Nanobody recognition of a Paenibacillus LytTR-type protein

A phenylalanine sits in a loop of the target, an HTH LytTR-type domain-containing protein from Paenibacillus, offering an aromatic ring beside strands rich in polar and charged side chains. The binder is a 117-residue nanobody. Every structure and change in binding described here is a prediction, and none has been measured.

Target sequence: MISVTISPDRGEKLLEVDTILFIESQSSIQRIAMHTFDGVFYTVGPLGYWEMLFNNEGYRFYNVDRSYTINVDKLTGINFAFKLAEFANVQINKKMTCTMAGRRFNKVAEELRVLNPGIVISR

Starting nanobody: QLQLVESGGGLVQAGGSLRLSCTASGSSDYMGWFRQGPGKEREFVASIDVADGRTYYVDSVKGRFTISRDNAKNTLYLQMNSLKSEDTAVYYCAALVLTVLRRITHWGKGTRVTVSS

The predicted pose of the binder on its target:
């Protein structure tokens, strides 16, 4: 679990790491946004600190864009046309996406397919 | 079946401007513009997240092209300024429909843009 806030500056909360789909650097407000199916929660950065911390704890977080690091175990698909990482949960009928970097897309997508062979590729 | 109808292509001199339109018959989660130049693979140009309005651009068009959407008309636009000969291509409108079970990309038939020197 980690300490986060419900808004950028208020509403302290404990968040289970395994609910995190991806994390986003929001440099305009100097915050890291933790994206879950239950909402977006905030902490301070940088993005690489949280990636390293979670991976040292046995999670599999992977940087896909200068602003986005995803939880590989939550990834359900990659759209090659729009260059999106997709996160879907059929049981609760929810889905989310984040962008993947255009320049590194092919390399990152191949690595993610190796790490999580169950993901669906769409074009 | 979601249908996409592009319009606005044509011949324009280098440095000129052109506005592409794409009318969609239904809703989608993302819409975007792609292009295919002579002897090249189709490439991403720009996209918009329909829900929050965030836009994304390939580096070669940043500052020259603007993607936008009229929600009421379900119409996507691409304003192309400062056109260069390398912008010559067939431009395709695309829409991505995401459900928890399916991921469907719908493509228009394309509209040709020719930039002359």
């Amino acid at each position: 679990m980690i300490s986060v806030t419900i808004s950028p500056d208020r509403g302290e909360k404990l968040l289970e790491v395994d609910t995190i789909l991806f994390i986003e650097s929001q440099s305009s407000i100097q915050r890291i946004a933790m994206h879950t199916f239950d909402g977006v929660f905030y902490t301070v950065g940088p993005l690489g600190y949280w990636e390293m911390l979670f991976n040292n704890e046995g999670y599999r977080f992977y940087n896909v864009d200068r602003s986005y690091t995803i939880n590989v175990d939550k990834l359900t698909g990659i759209n090659f046309a729009f260059k999106l990482a997709e996160f879907a949960n059929v049981q609760i009928n929810k889905k989310m996406t984040c962008t993947m970097a255009g320049r590194r897309f092919n390399k990152v997508a191949e690595e993610l397919r190796v790490l999580n062979p169950g993901i669906v590729i769409s074009r | 079946q979601l249908q996409l109808v592009e319009s606005g292509g044509g011949l324009v001199q280098a440095g000129g401007s052109l506005r592409l339109s794409c009318t969609a018959s239904g809703s989608s989660d993302y819409m975007g513009w792609f292009r295919q130049g002579p002897g090249k693979e189709r490439e991403f140009v720009a996209s918009i997240d329909v829900a929050d309005g965030r836009t994304y651009y390939v580096d070669s068009v940043k500052g020259r092209f603007t993607i936008s959407r009229d929600n009421a008309k379900n119409t996507l636009y691409l304003q192309m300024n400062s056109l260069k000969s390398e912008d010559t291509a067939v431009y395709y409108c695309a829409a991505l429909v995401l459900t928890v079970l399916r991921r469907i990309t719908h493509w228009g038939k394309g509209t040709r843009v020719t930039v002359s020197s």

Numbering runs sequentially along each chain and follows no antibody scheme. At the start, that phenylalanine, Phe82, lies among the binder's Tyr30, Phe34, Ser47, Ala94 and Leu96. The binder's third hypervariable loop, CDR3, also reaches target Glu86, Val90 and Lys95. Each candidate modifies the running best nanobody and is compared with it.

G32M, just after CDR1, is predicted to impair binding severely. Gly32 only grazes target Phe82, and with methionine there the complex cannot be modelled reliably. The absence of a side chain probably leaves room for the ring.

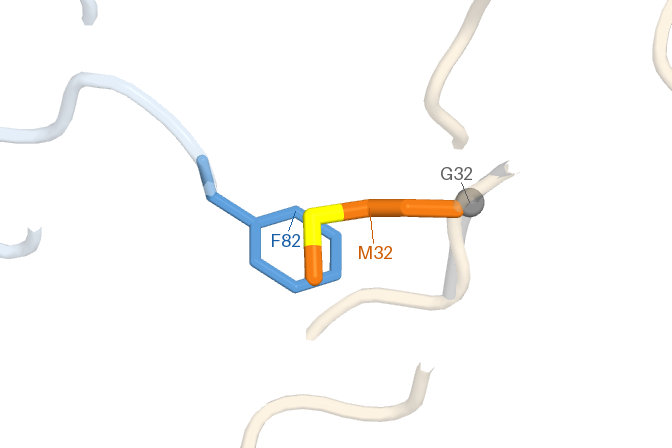
G32M laid onto the earlier pose beside target Phe82, with the old side chain gray, the new orange and the target blue. Dashes in these pictures mark polar contacts in a single prediction; the discussion ignores those that don't recur across predictions.

With L98F and L101T, both in CDR3, the modelled interaction gets stronger. Phe98 keeps leucine's packing and backbone hydrogen bond with target Lys95 and also reaches Glu86 and Thr97, while Thr101 still rests on target Val90. The broader contact may help, but neither replacement is tested alone. Both enter the running best.

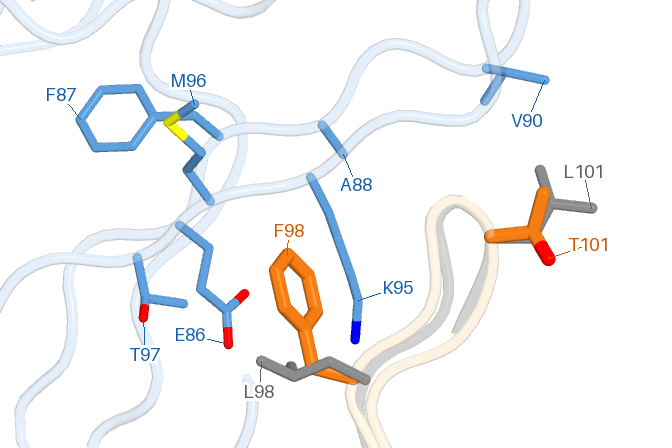
L98F and L101T with target Glu86, Val90, Lys95 and Thr97.

Combining F98Y and V100F is predicted to impair binding greatly. Phe98 lay against target Glu86, Lys95 and Thr97, and Val100 against Val90, Asn93 and Lys94. The candidate has no dependable placement, so the added hydroxyl, the added bulk or both could be responsible.

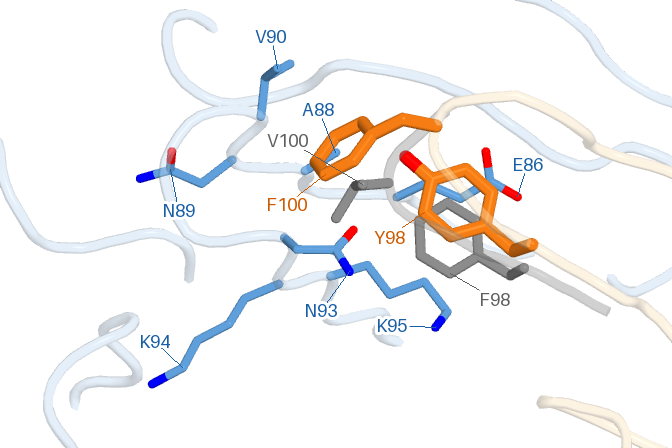
F98Y and V100F with target Glu86, Val90, Asn93 and Lys95.

R103S, further along CDR3, is predicted to improve binding and is carried forward. Arginine formed a salt bridge with target Glu86; serine hydrogen-bonds to Asn79 and Glu86 and, through its backbone, to Ser122. The smaller residue seems to let the loop resettle: binder Thr105 now meets target Ala81 and Phe82, and the backbone bond to target Lys95 passes from Phe98 to Thr99. The gain comes even though binder Asp29 also loses its salt bridge to Lys95.

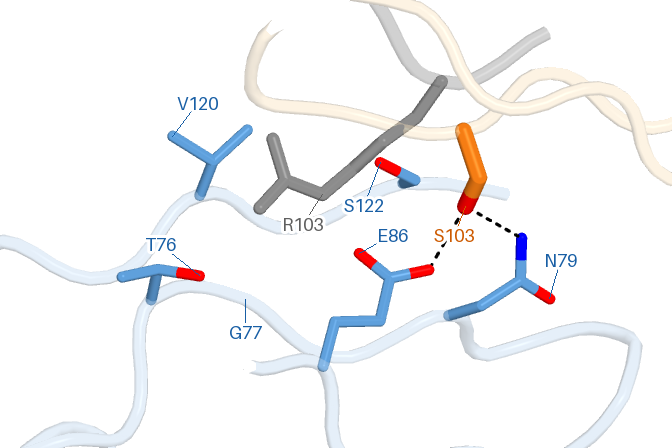
R103S with target Asn79, Glu86 and Ser122.

After T105G, the modelled interaction gets much weaker. Threonine hydrogen-bonded to target Asn79 and leaned on Ala81 and Phe82, whereas glycine holds no lasting contact and may loosen the loop. The links from binder Tyr30 to target Thr97 and from binder Arg54 to target Glu24 also disappear.

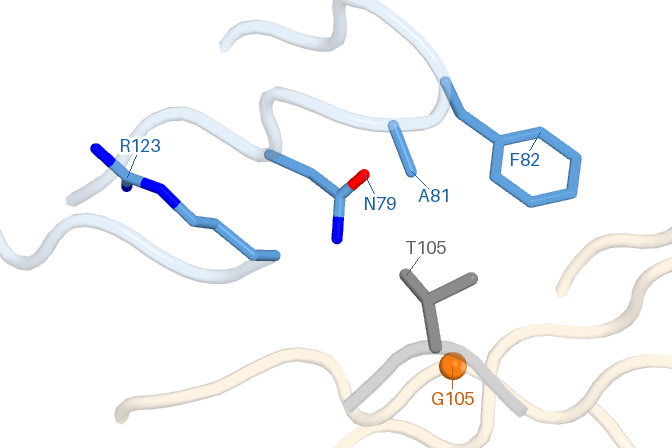
T105G with target Asn79, Ala81 and Phe82.

Y30F, in CDR1, leaves predicted binding about the same. The ring still covers target Phe82 and Leu84, while the hydrogen bond to Thr97 goes with the hydroxyl. Packing appears to be this residue's main contribution.

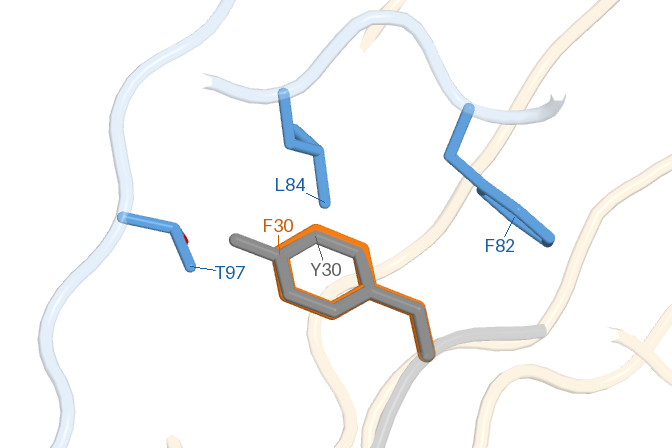
Y30F with target Phe82, Leu84 and Thr97.

The replacement S103L is predicted to impair binding sharply. No trustworthy complex emerges. Leucine cannot reproduce serine's side-chain hydrogen bonds to target Asn79 and Glu86, and its branched hydrocarbon probably suits this polar spot poorly.

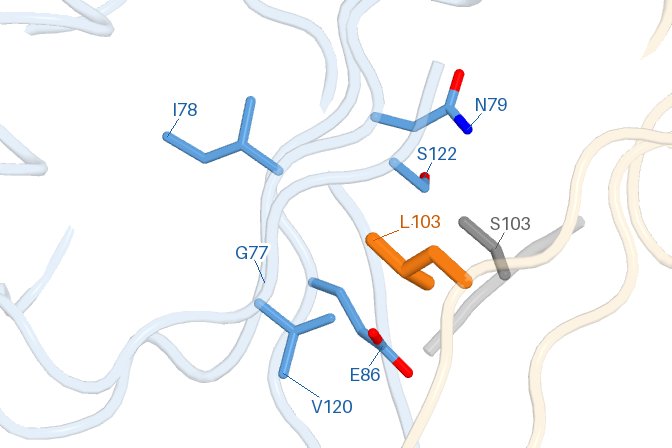
S103L with target Asn79, Glu86 and Ser122.

V100W together with T105W makes the modelled interaction far weaker. Valine touched target Val90, and threonine fitted against Asn79, Ala81 and Phe82. With both tryptophans, the binder's position becomes uncertain. Crowding is plausible, though it cannot be assigned to either site.

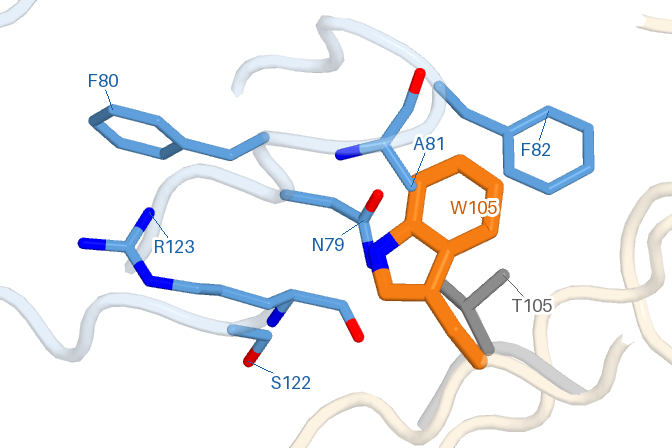
T105W laid onto the earlier pose, with target Asn79, Ala81, Phe82 and Arg123.

Predicted binding is essentially unchanged by T105M. Methionine gives up the hydrogen bond to target Asn79 but stays against Ala81 and Phe82 and extends to Arg123. Set beside the glycine result, this suggests that packing matters more here than that bond. The running best keeps threonine.

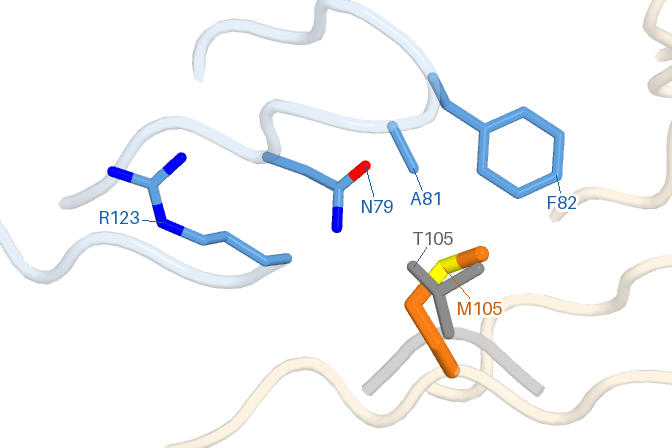
T105M with target Asn79, Ala81, Phe82 and Arg123.

With S103Y, the modelled interaction gets weaker. Tyrosine lies against target Glu86, Lys95 and Thr97 but loses serine's hydrogen bonds, and binder Thr99 loses its backbone bond to Lys95. The new packing apparently fails to make up for those polar contacts.

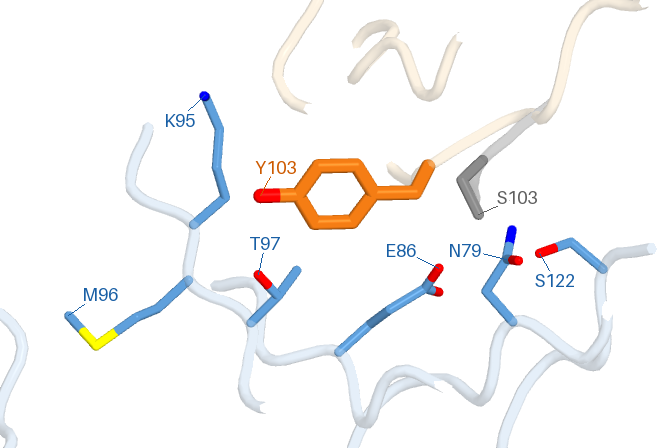
S103Y with target Asn79, Glu86, Lys95 and Thr97.

The candidate carrying M31H, at the end of CDR1, and R54H, in CDR2, is predicted to impair binding. Position 31 only brushes target Phe82 with either side chain. Arg54 formed a salt bridge with target Glu24, which the shorter, mostly neutral histidine does not replace. That loss is a likely cause, although an effect of His31 cannot be excluded.

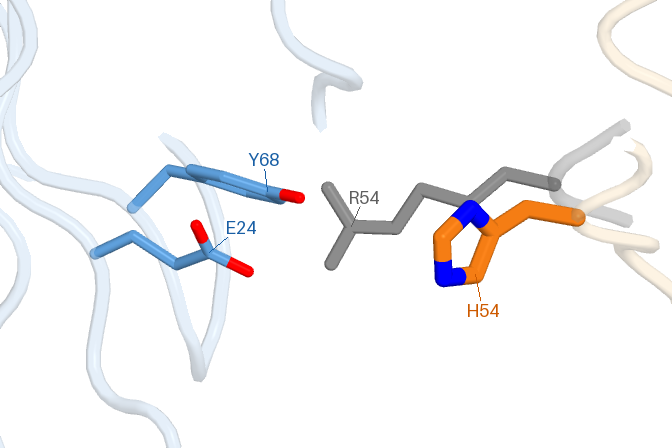
R54H with target Glu24 and Tyr68.

R102E reverses a charge in CDR3, and the modelled interaction gets stronger. Arginine had only glancing contact with target Glu86 and Val120 to Ser122. Glu102 makes a backbone hydrogen bond to target Lys95, and binder Ser103 also bonds to that lysine, although bonds to target Asn79 and Ser122 are lost. No salt bridge appears, so the benefit may come from the loop's shape or from a more compatible charge near the lysine. Glu102 joins the running best.

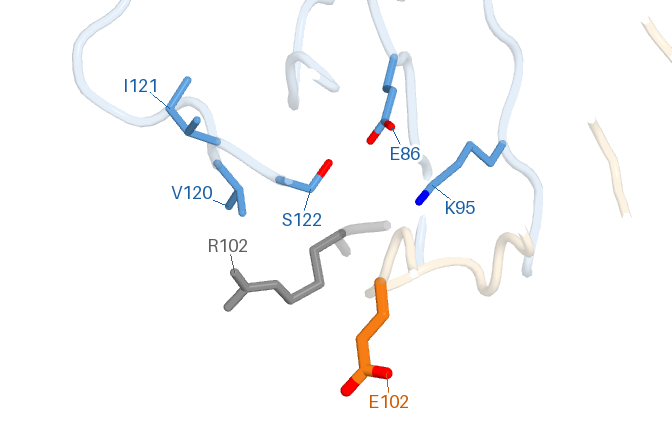
R102E with target Glu86, Lys95 and Ser122.

F98L restores the original leucine and is predicted to improve binding. Leu98 keeps contact with target Lys95 but not Thr97, while binder Ser103 switches a hydrogen bond from Lys95 back to target Asn79. The smaller side chain may let the remodelled loop sit better. Leucine is retained, showing that a replacement accepted as part of a pair need not be useful in a later setting.

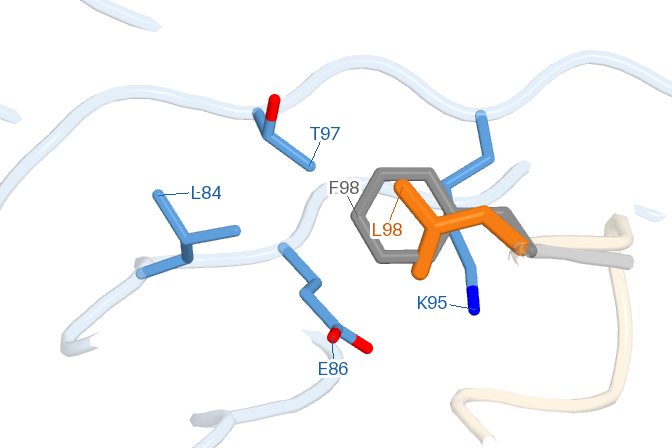
F98L with target Leu84, Glu86, Lys95 and Thr97.

The modelled interaction gets much weaker with L96H, near the start of CDR3. Histidine keeps leucine's contacts with target Asn79 and Phe82, adds Leu84 and hydrogen-bonds to Glu86. However, binder Thr99 and Glu102 lose their backbone bonds to target Lys95, which pairs with binder Asp29 and Leu98 instead. Burying a polar ring and rearranging the loop may cost more than the new contacts return.

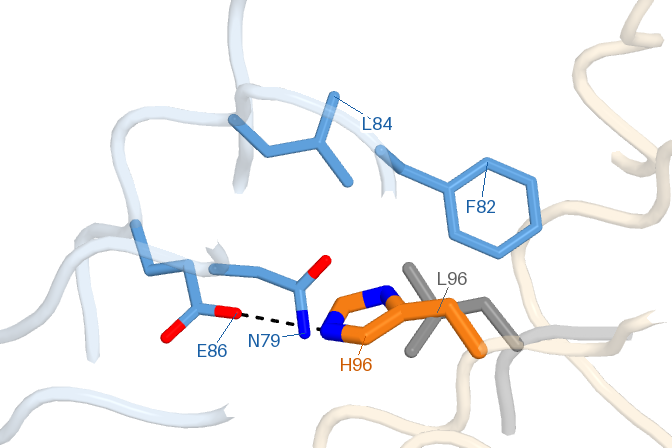
L96H with target Asn79, Phe82, Leu84 and Glu86.

Introduced together, V100Y and T101W are predicted to impair binding. Tyr100 preserves valine's contacts with target Val90 and Asn93, adding Lys94 and a hydrogen bond to Asn93. Trp101 finds no stable partner, where threonine had only marginal contact. These contacts do not explain the decline.

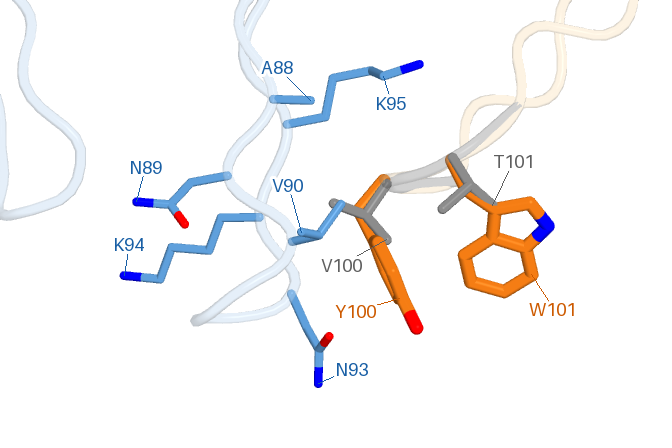
V100Y and T101W with target Val90, Asn93 and Lys94.

S28T, in CDR1, makes no appreciable difference to predicted binding. Neither residue engages the target consistently, and serine stays.

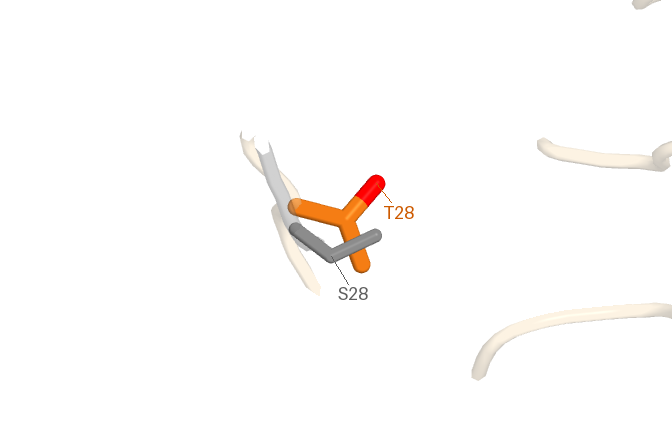
S28T, with no target residue close enough to be drawn.

L96T is predicted to impair binding heavily. Threonine still touches target Phe82 but no longer reaches Asn79, and contacts gained elsewhere in CDR3 do not compensate. Taken with the histidine result, this suggests a need for leucine's size and nonpolar character.

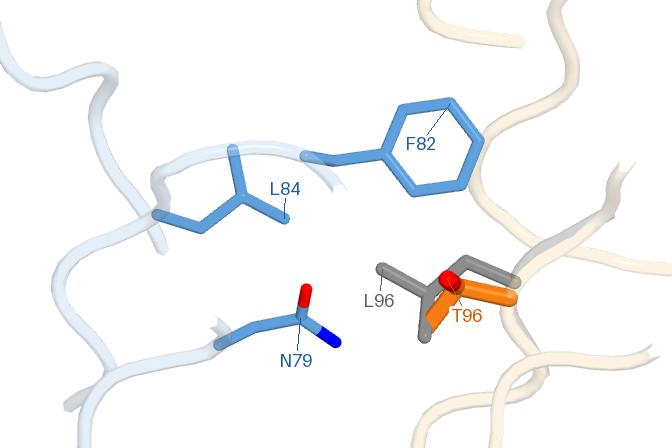
L96T with target Asn79, Phe82 and Leu84.

With Y56R, just beyond CDR2, the modelled interaction holds about level. Arginine lies against target Thr99 as tyrosine did and adds hydrogen bonds to the backbone of target Phe82 and Met100. The cost of ordering and desolvating it may cancel their benefit. Tyrosine remains.

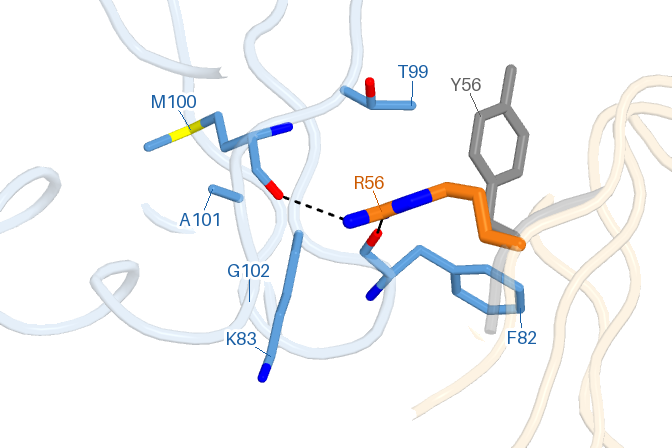
Y56R with target Phe82, Thr99 and Met100.

G32R makes the modelled interaction far weaker. Unlike glycine, arginine presses against target Phe82 and hydrogen-bonds to its backbone, but the binder shifts. Its Phe34 and Ser47 lose Phe82, and Phe34 also leaves target Ala81. As with methionine, the side chain seems to take space that the ring needs.

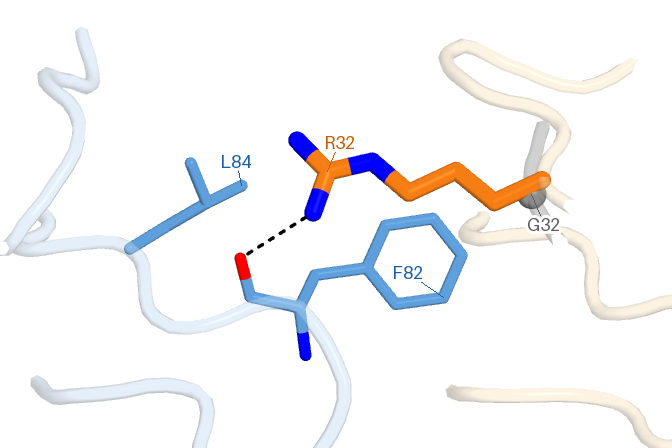
G32R with target Phe82 and Leu84.

The best design overall is the candidate produced by F98L. It differs from the start by L101T, R102E and R103S, and its modelled interaction is much stronger, with a confidently predicted interface.

Final nanobody: QLQLVESGGGLVQAGGSLRLSCTASGSSDYMGWFRQGPGKEREFVASIDVADGRTYYVDSVKGRFTISRDNAKNTLYLQMNSLKSEDTAVYYCAALVLTVTESITHWGKGTRVTVSS

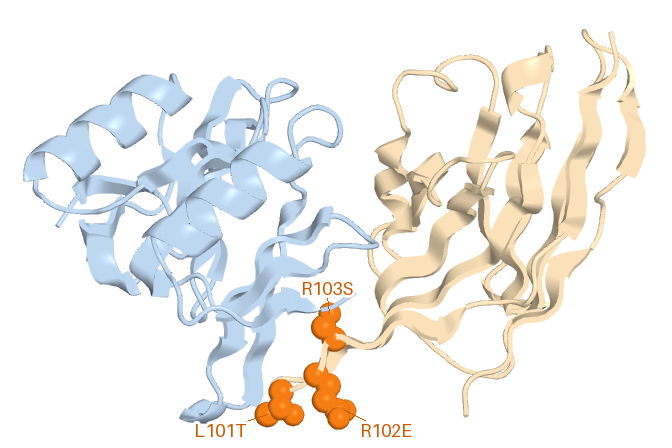
The whole final complex, with the target pale blue, the binder pale orange and the side chains that differ from the start as orange spheres.

The predictions favor, above all, a largely nonpolar cradle for target Ala81 and Phe82, built from binder Tyr30, Phe34, Ser47, Ala94, Leu96, Thr105 and Trp107, with Gly32 leaving room. Position 30 accepts tyrosine or phenylalanine, position 96 prefers leucine, and position 105 needs a side chain that packs, such as threonine or methionine.

Beside this cradle, they favor a small polar Ser103 for target Asn79 and Glu86, backbone hydrogen bonds from binder Thr99 and Glu102 to target Lys95, and modest aliphatic side chains at 98 and 100 against target Lys95 and Val90. Binder Arg54 is worth keeping opposite target Glu24 and Tyr68. The changes to avoid are long side chains at 32, polar residues at 96, bulk at 103 and glycine at 105. Large aromatics at 100 also look unfavorable, though they appear only in paired replacements. Added contacts alone are a poor guide to predicted binding, especially when they disturb the arrangement around target Phe82 or Lys95.